The target is an archaeal copper-binding protein.

Target sequence: MKKAAILLALLFLASCAEELPPSPPAPGETTPVQTGQLTEVTIEGFAFNPPVVTIRAGESVRFKNLDRVTHTATGDSFDTGPLASGESKEITFDTPGTYDYICTPHPNMKGKIVVQ

Starting nanobody, numbered sequentially along the chain: QVQLVESGGGSVQAGGSLRLSCAASGSISSIFRMAWFRQAPGKGREGVAVIGRGRIIYDAVKGRFTISQDNAKNTLYLQMNSLKPEDTAMYYCAAETSVLTVRPPNDLRNYKYWGQGTQVTVSS

The predicted pose of the binder on its target:
């Protein structure tokens, strides 16, 4: 009965062999590309289209006025200011939350940005 | 193109009151919102209160401090009541003129323009 050879199993405590550290960035690394997507809200027929959008934190919304009259997208946390016909403005939302907004001259025009 | 000048700081005993003022000049029609920040010795700068479009949107010292503005005088105020030794700090006025990125209102990165600060010292 030779049981003295069992102590060598401890030599295999190495983790999975593919656990490599991340490579350092290469010299001359390009500017980081924003991973967020651009969602468009059009302003047409005295309405925001779509009236509710859902985006992720770090993504942007472009407000584009397709009506002939001036509109705004105005909330407590952002304001496009006046958008003349055909004008647009992009707003980036870094923080999760719900952002209600209106058109200031036309307060019955309501929209909502949900940021997750 | 916006200049901010604070005044009204000083020394006061605990339980006292001070009113800080911030005079705004230059391209003031471009201001989206204004804020008070403070920095105690050895600490980071932190938001105290934010006002925009006539509405208070951040208030870290609820019940004791009140932010307000007088548009006729282009002046921001901070009324500080029931002062405590922990309120001792340099107080800064700040203004945001353009919103390209929506962040929490007390985020320092929102504010392009800053005053020089006014010292508030509260002794026990």
């Amino acid at each position: 009965m030779k049981k003295a050879a069992i102590l060598l199993a401890l030599l295999f405590l190495a983790s999975c062999a593919e656990e490599l550290p991340p490579s350092p960035p290469a010299p001359g690394e390009t500017t980081p590309v924003q991973t967020g997507q651009l969602t468009e809200v059009t302003i047409e027929g005295f309405a925001f289209n779509p009236p509710v959008v859902t985006i992720r934190a770090g993504e942007s919304v472009r407000f584009k006025n397709l009506d002939r009259v001036t509109h705004t997208a105005t909330g407590d946390s952002f304001d496009t200011g006046p958008l003349a016909s055909g004008e647009s403005k992009e707003i980036t939302f870094d923080t999760p939350g719900t952002y209600d907004y209106i058109c200031t001259p036309h307060p019955n025009m309501k929209g909502k940005i949900v940021v997750q | 193109q916006v200049q901010l000048v604070e005044s009204g700081g000083g020394s006061v005993q605990a339980g006292g009151s001070l009113r800080l003022s911030c005079a705004a000049s230059g391209s003031i029609s471009s201001i989206f919102r204004m804020a008070w920040f403070r920095q105690a010795p050895g600490k980071g700068r932190e938001g105290v209160a934010v006002i925009g479009r006539g509405r208070i949107i951040y208030d870290a010292v609820k019940g004791r401090f009140t932010i307000s503005q007088d548009n006729a005088k282009n002046t921001l105020y901070l009324q500080m009541n029931s002062l405590k030794p922990e309120d001792t700090a340099m107080y800064y006025c700040a203004a945001e003129t353009s919103v390209l990125t929506v962040r929490p209102p007390n985020d320092l990165r929102n504010y392009k323009y800053w005053g020089q600060g006014t010292q508030v010292t509260v002794s026990s």

All structures and outcomes here come from computation, and no affinity was measured.

The first mutant was R53L/V102W. The nanobody's R53, in CDR2, only grazed target T74, G75 and D79. Its V102, in CDR3, packed against target S77, F78, F93 and Y99, with backbone hydrogen bonds to T92 and D94. The pair was computed to be very unfavorable, and the starting design remained the current lead. No reliable binding mode emerged. Tryptophan may have been too bulky for the valine's site, but this mutant could not separate the two mutations.

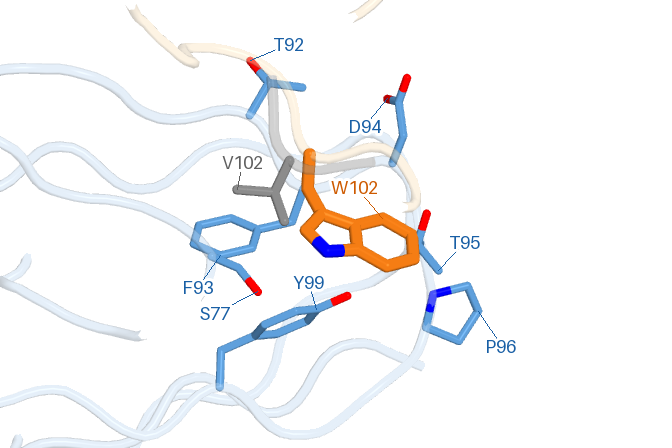
V102W overlaid on the lead's pose near target T92, F93, D94 and Y99, with the old side chain gray, the new one orange and target residues blue. Only one of the repeated predictions is pictured each time, with dashes for its possible hydrogen bonds; a bond that most other predictions lack is treated as absent in the text.

V102L lengthened that same valine, nestled among the target's aromatic rings, by one carbon. The mutant was expected to be a much weaker binder, and it could not be placed confidently on the target. Leucine is also hydrophobic, so shape was probably the problem: valine's compact side chain may let the backbone come close enough to hydrogen-bond.

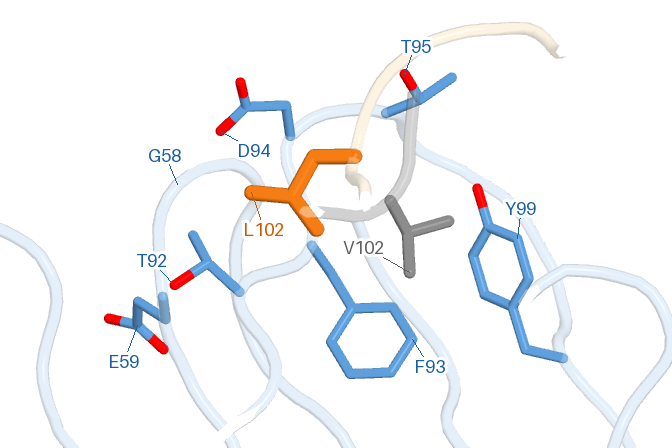
V102L overlaid on the lead's pose near target T92, F93, D94 and Y99.

R55V/L100S replaced a CDR2 arginine that formed a salt bridge with target D76 and a CDR3 leucine whose backbone bonded to target T92. The combination was computed to be about neutral and was not kept. V55 had no lasting contact, while S100 preserved the backbone bond, which needs no particular side chain. Elsewhere, nanobody S98 gained a hydrogen bond to target K89, and nanobody P104 lost its packing on target T95. Gains and losses may have canceled.

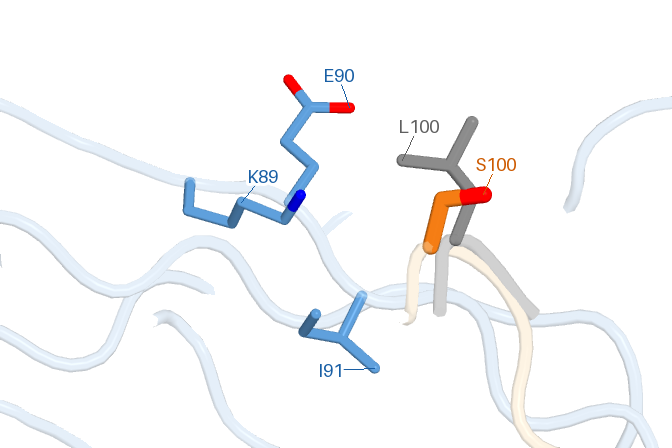
L100S beside target K89, E90 and I91.

R53T, on its own, altered the arginine that brushed the target around G75 and D79. It was computed to be strongly unfavorable, yielding no dependable pose. Such light contacts did not explain so large a loss. Threonine branches right next to the backbone and may have disturbed the shape of CDR2.

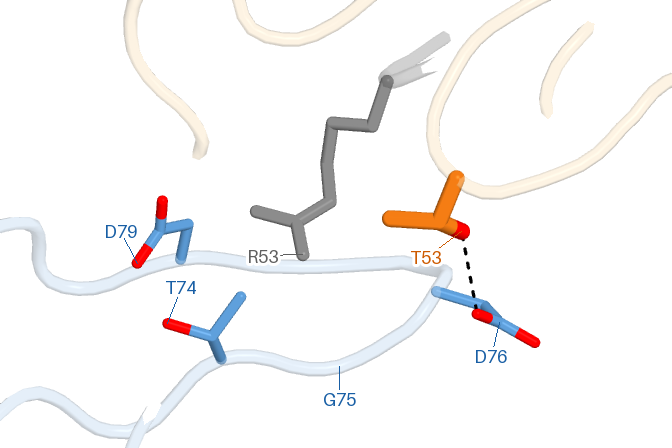
R53T near target T74, G75, D76 and D79.

V102W was then tested alone, putting the largest side chain where valine had met target F78, F93 and Y99. A much weaker binder was expected, again with no credible pose. This mutation was therefore enough to disrupt the modelled complex without R53L, consistent with a site that has little spare room.

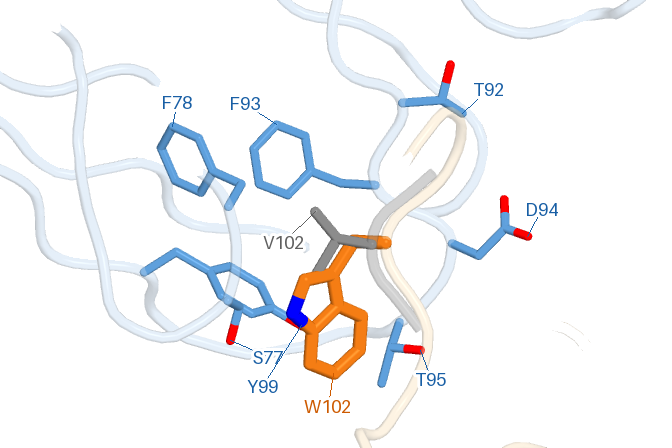
V102W overlaid on the lead's pose among target S77, F78, F93 and Y99.

R53N put a small polar amide in place of the arginine skimming target T74, G75 and D79. Predicted binding was essentially unchanged, and the lead kept R53. The asparagine just reached target G75. The positive charge thus seemed dispensable here, suggesting that threonine's trouble lay in its shape.

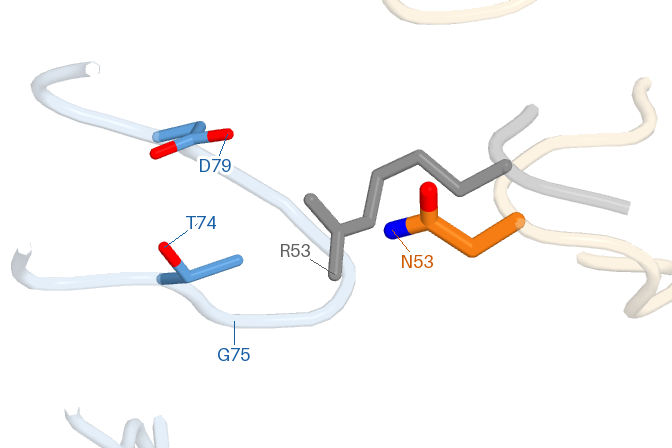
R53N near target T74, G75 and D79.

F32Y/R53N combined that asparagine with an added hydroxyl on CDR1's F32, which packed on target S77 and F78. This mutant was expected to be a weaker binder. Y32 made only glancing contact with the target loop from D76 to D79, and N53 had no steady contact. Since R53N alone had been neutral, tyrosine was the likelier cause, perhaps because its hydroxyl kept the ring from settling against the loop.

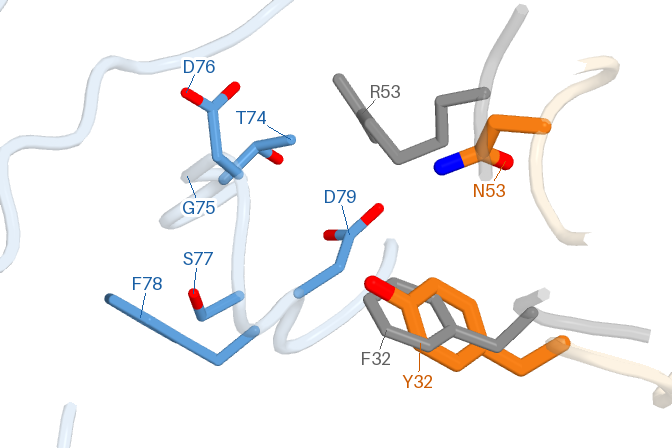
F32Y/R53N along the target loop from T74 to D79.

F32L exchanged the ring resting on target S77 and F78 for an aliphatic side chain. The computed effect was highly unfavorable, and the nanobody found no convincing position on the target. Hydrophobicity alone apparently did not suffice, and the flat face of phenylalanine probably mattered.

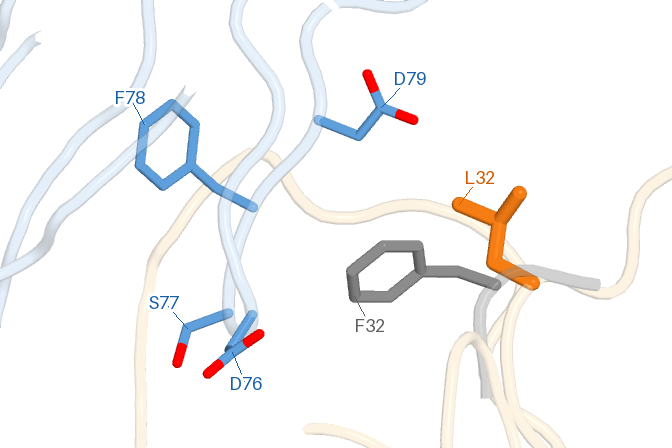
F32L beside target D76, S77, F78 and D79.

I57R changed a CDR2 isoleucine that lay just within reach of target D76. It was computed to be favorable and became the current lead. R57 packed against D76 and formed a salt bridge with it, while nanobody R55 lost its own bridge to that residue. A long, positive side chain suits an aspartate, and position 57 may have offered the better approach.

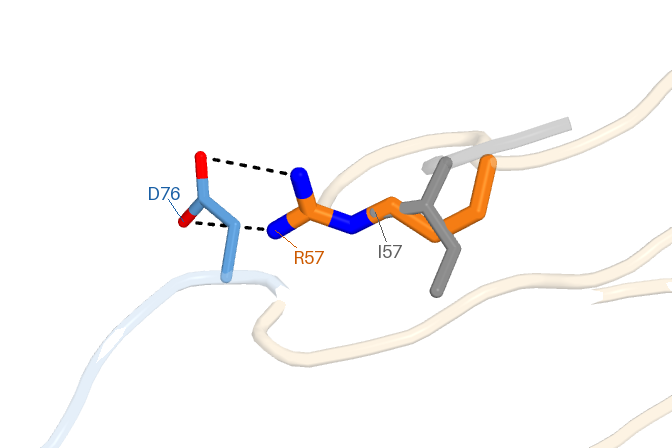
I57R next to target D76.

V102L was retried on this lead, where the valine still packed on target S77, F78, F93 and Y99. Once more, the mutant was expected to be a far weaker binder and lacked a trustworthy pose. The CDR2 improvement evidently could not compensate for a poor fit in CDR3.

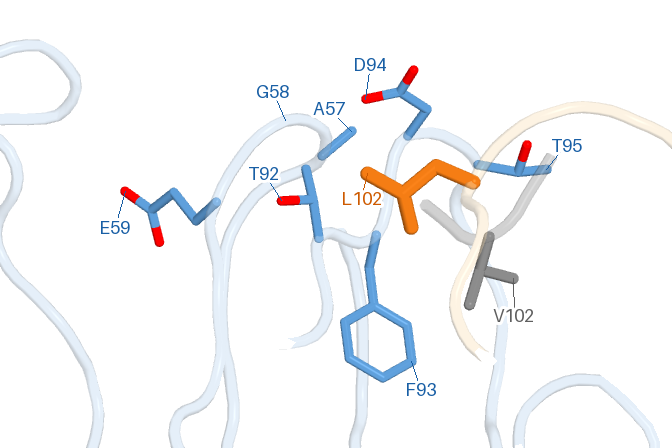
V102L overlaid on the lead's pose near target T92, F93, D94 and T95.

F32D placed a carboxylate where the phenylalanine now covered target S77, F78 and D79. It was computed to be very unfavorable. D32 made no persistent contact, and the pose shifted: nanobody R53 and I56 came to rest on target D79 and S77, respectively, while R57 let go of D76. Losing the ring and bringing negative charge toward an acidic loop probably both hurt.

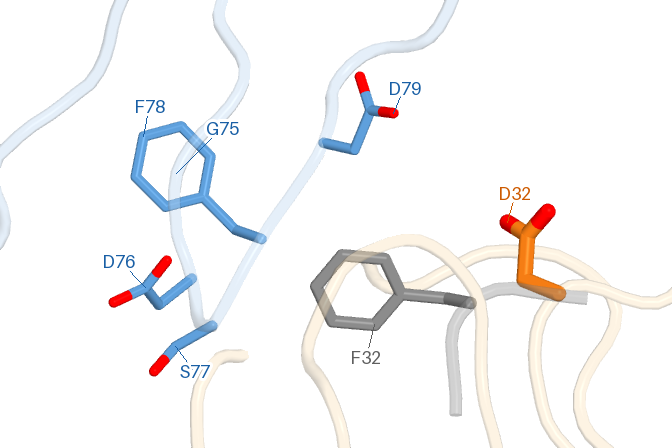
F32D beside the target loop from G75 to D79.

R57I/L108E reverted the arginine paired with target D76 and changed a CDR3 leucine that had no regular target contact. The result was expected to be a weaker binder. I57 only brushed D76, and E108 stayed out of the interface. Nanobody R55 recovered its bridge to D76 and R53 packed on target T74, without making up the difference. This fit the earlier benefit of R57, although an effect of L108E could not be excluded.

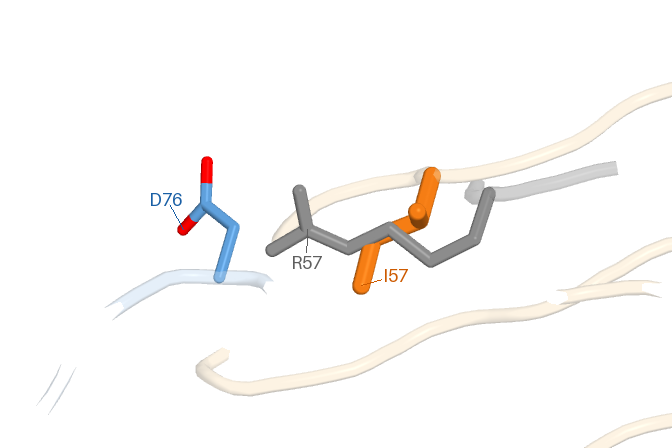
R57I next to target D76.

V99R/V102T changed two CDR3 valines that both packed on target F78, with V102 also reaching target F93 and Y99. Together they were computed to be strongly unfavorable, and no well-defined complex formed. Threonine is about the size of valine but polar, and arginine is long and charged. Either could have spoiled the hydrophobic packing.

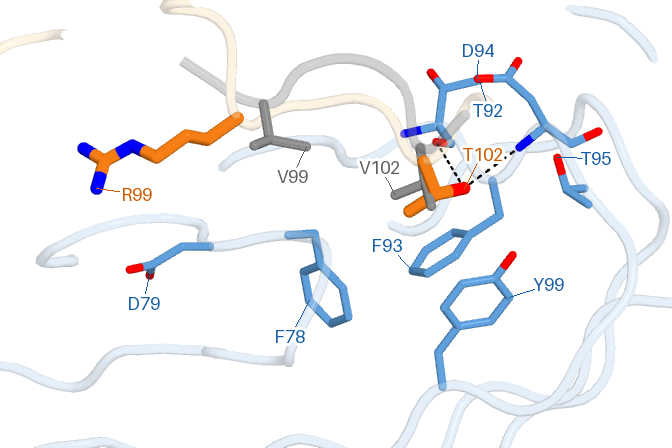
V99R/V102T near target F78, D79, F93 and Y99.

R103M removed the charge from the CDR3 residue that formed a salt bridge with target D94. The mutation was computed to be unfavorable. M103 made only faint contact with target D94 and T95, suggesting that a long side chain could not stand in for the charge pair.

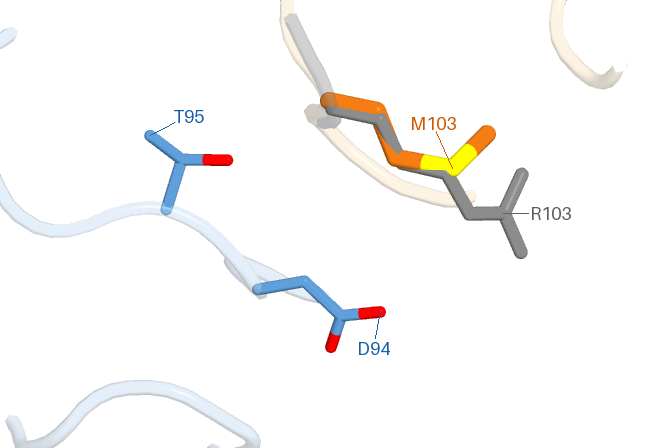
R103M beside target D94 and T95.

S98K introduced a positive charge at a CDR3 serine that had no stable target contact in the lead. The mutant was expected to bind about equally well and was not adopted. K98 found no partner either, as might be expected with target K89 nearby, though nanobody R55 regained its bridge to target D76.

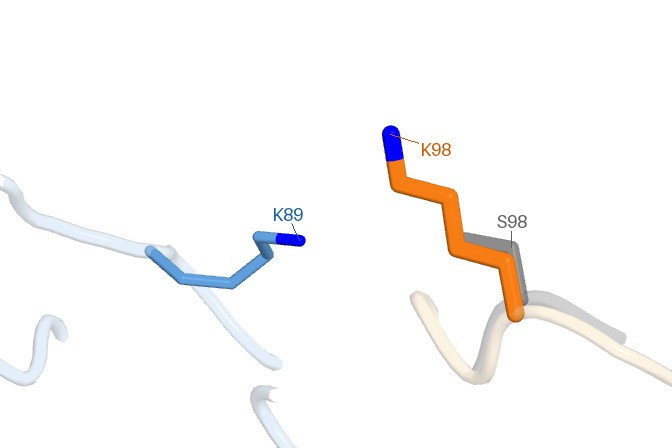
S98K near target K89.

L100T/P104I changed the CDR3 leucine whose backbone bonded to target T92 and the proline that now only grazed target T95. Expected to be a stronger binder, this mutant became the current lead. T100 kept the backbone bond, while I104 packed on T95 and made a backbone hydrogen bond to it. Nanobody R55 also bridged to target D76 again. Threonine favors extended backbones, which may help beside a target strand, and isoleucine supplies a backbone NH that proline lacks. Neither mutation was tested alone, so the credit belonged to the pair.

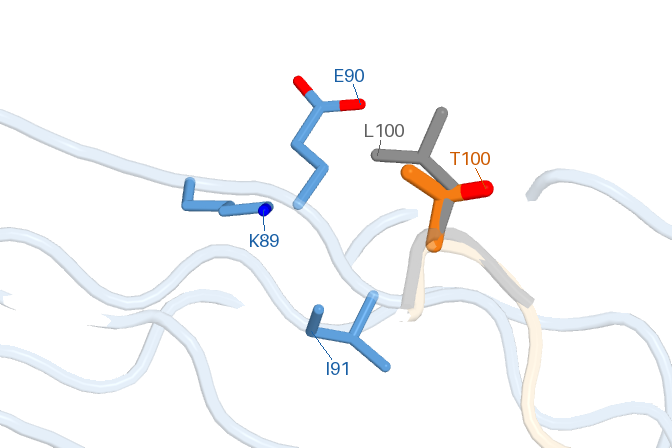
L100T beside target K89, E90 and I91.

I28T/R55T altered a CDR1 isoleucine with no steady target contact and the arginine bridging to target D76. The pair was computed to be highly unfavorable and gave no reliable pose. The lost bridge was not a sufficient explanation, since an earlier mutant carrying R55V had been neutral. I28 may have supported CDR1 from within, or the bridge may have mattered more in this lead.

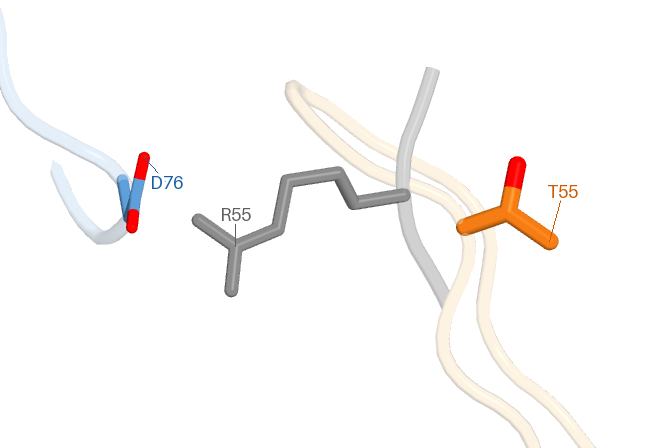
R55T overlaid on the lead's pose near target D76.

S98E put a negative charge on the serine that, in this lead, lightly touched target K89. It was computed to be favorable and was carried forward. E98 formed a salt bridge with K89. Because lysine at the same position had brought no gain, complementary charge was a likelier reason than added length.

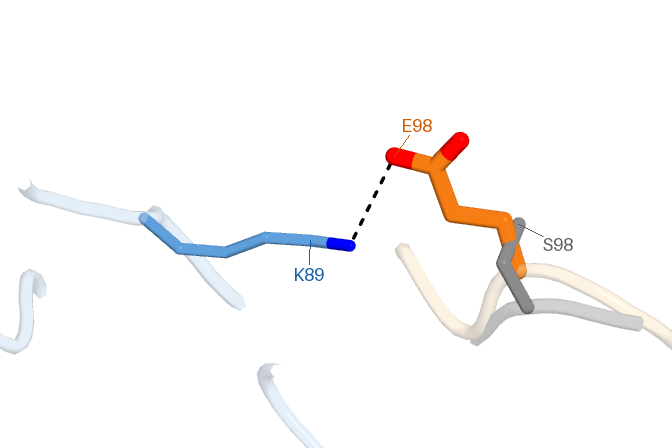
S98E next to target K89.

The best design carried I57R/S98E/L100T/P104I. It was expected to be a much stronger binder than the starting nanobody, and its interface was predicted with confidence.

Final sequence: QVQLVESGGGSVQAGGSLRLSCAASGSISSIFRMAWFRQAPGKGREGVAVIGRGRIRYDAVKGRFTISQDNAKNTLYLQMNSLKPEDTAMYYCAAETEVTTVRIPNDLRNYKYWGQGTQVTVSS

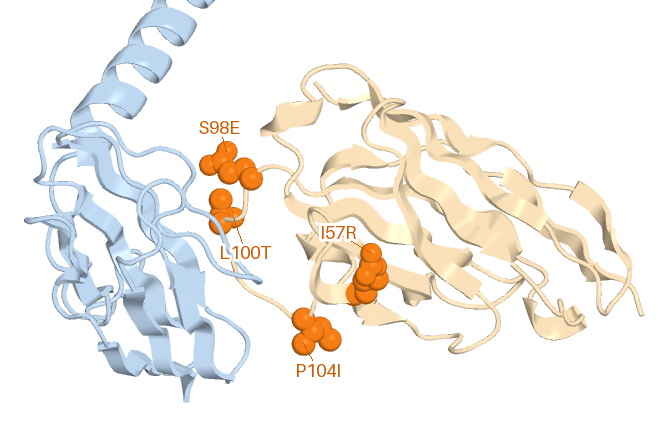
The final complex, with the target pale blue, the nanobody pale orange and side chains that differ from the start as orange spheres.

On this target, the predictions favored a CDR3 that ran alongside the strand ending at target F93, with the backbones of nanobody positions 100 and 102 hydrogen-bonded to target T92 and D94. Position 102 needed a compact hydrophobic side chain against target F78, F93 and Y99, and no replacement tried matched valine. Nanobody V99 and T101 added packing on target F78 and on T92 and D94, respectively. T100 and I104 were favored as a pair, with the isoleucine resting on target T95. In CDR1, phenylalanine was preferred at position 32, against target S77 to D79.

Around this core, the predictions favored complementary charges: nanobody E98 for target K89, R103 for target D94, and arginines in CDR2 for the acidic loop. In the final model, nanobody R53 paired with target D79 and R55 with target D76. R57 was no longer among the main contacts, despite its earlier predicted benefit. The changes to avoid were larger side chains at nanobody position 102, tyrosine, leucine or aspartate at 32, threonine at 53, loss of the charge at 103, and the combinations V99R/V102T and I28T/R55T.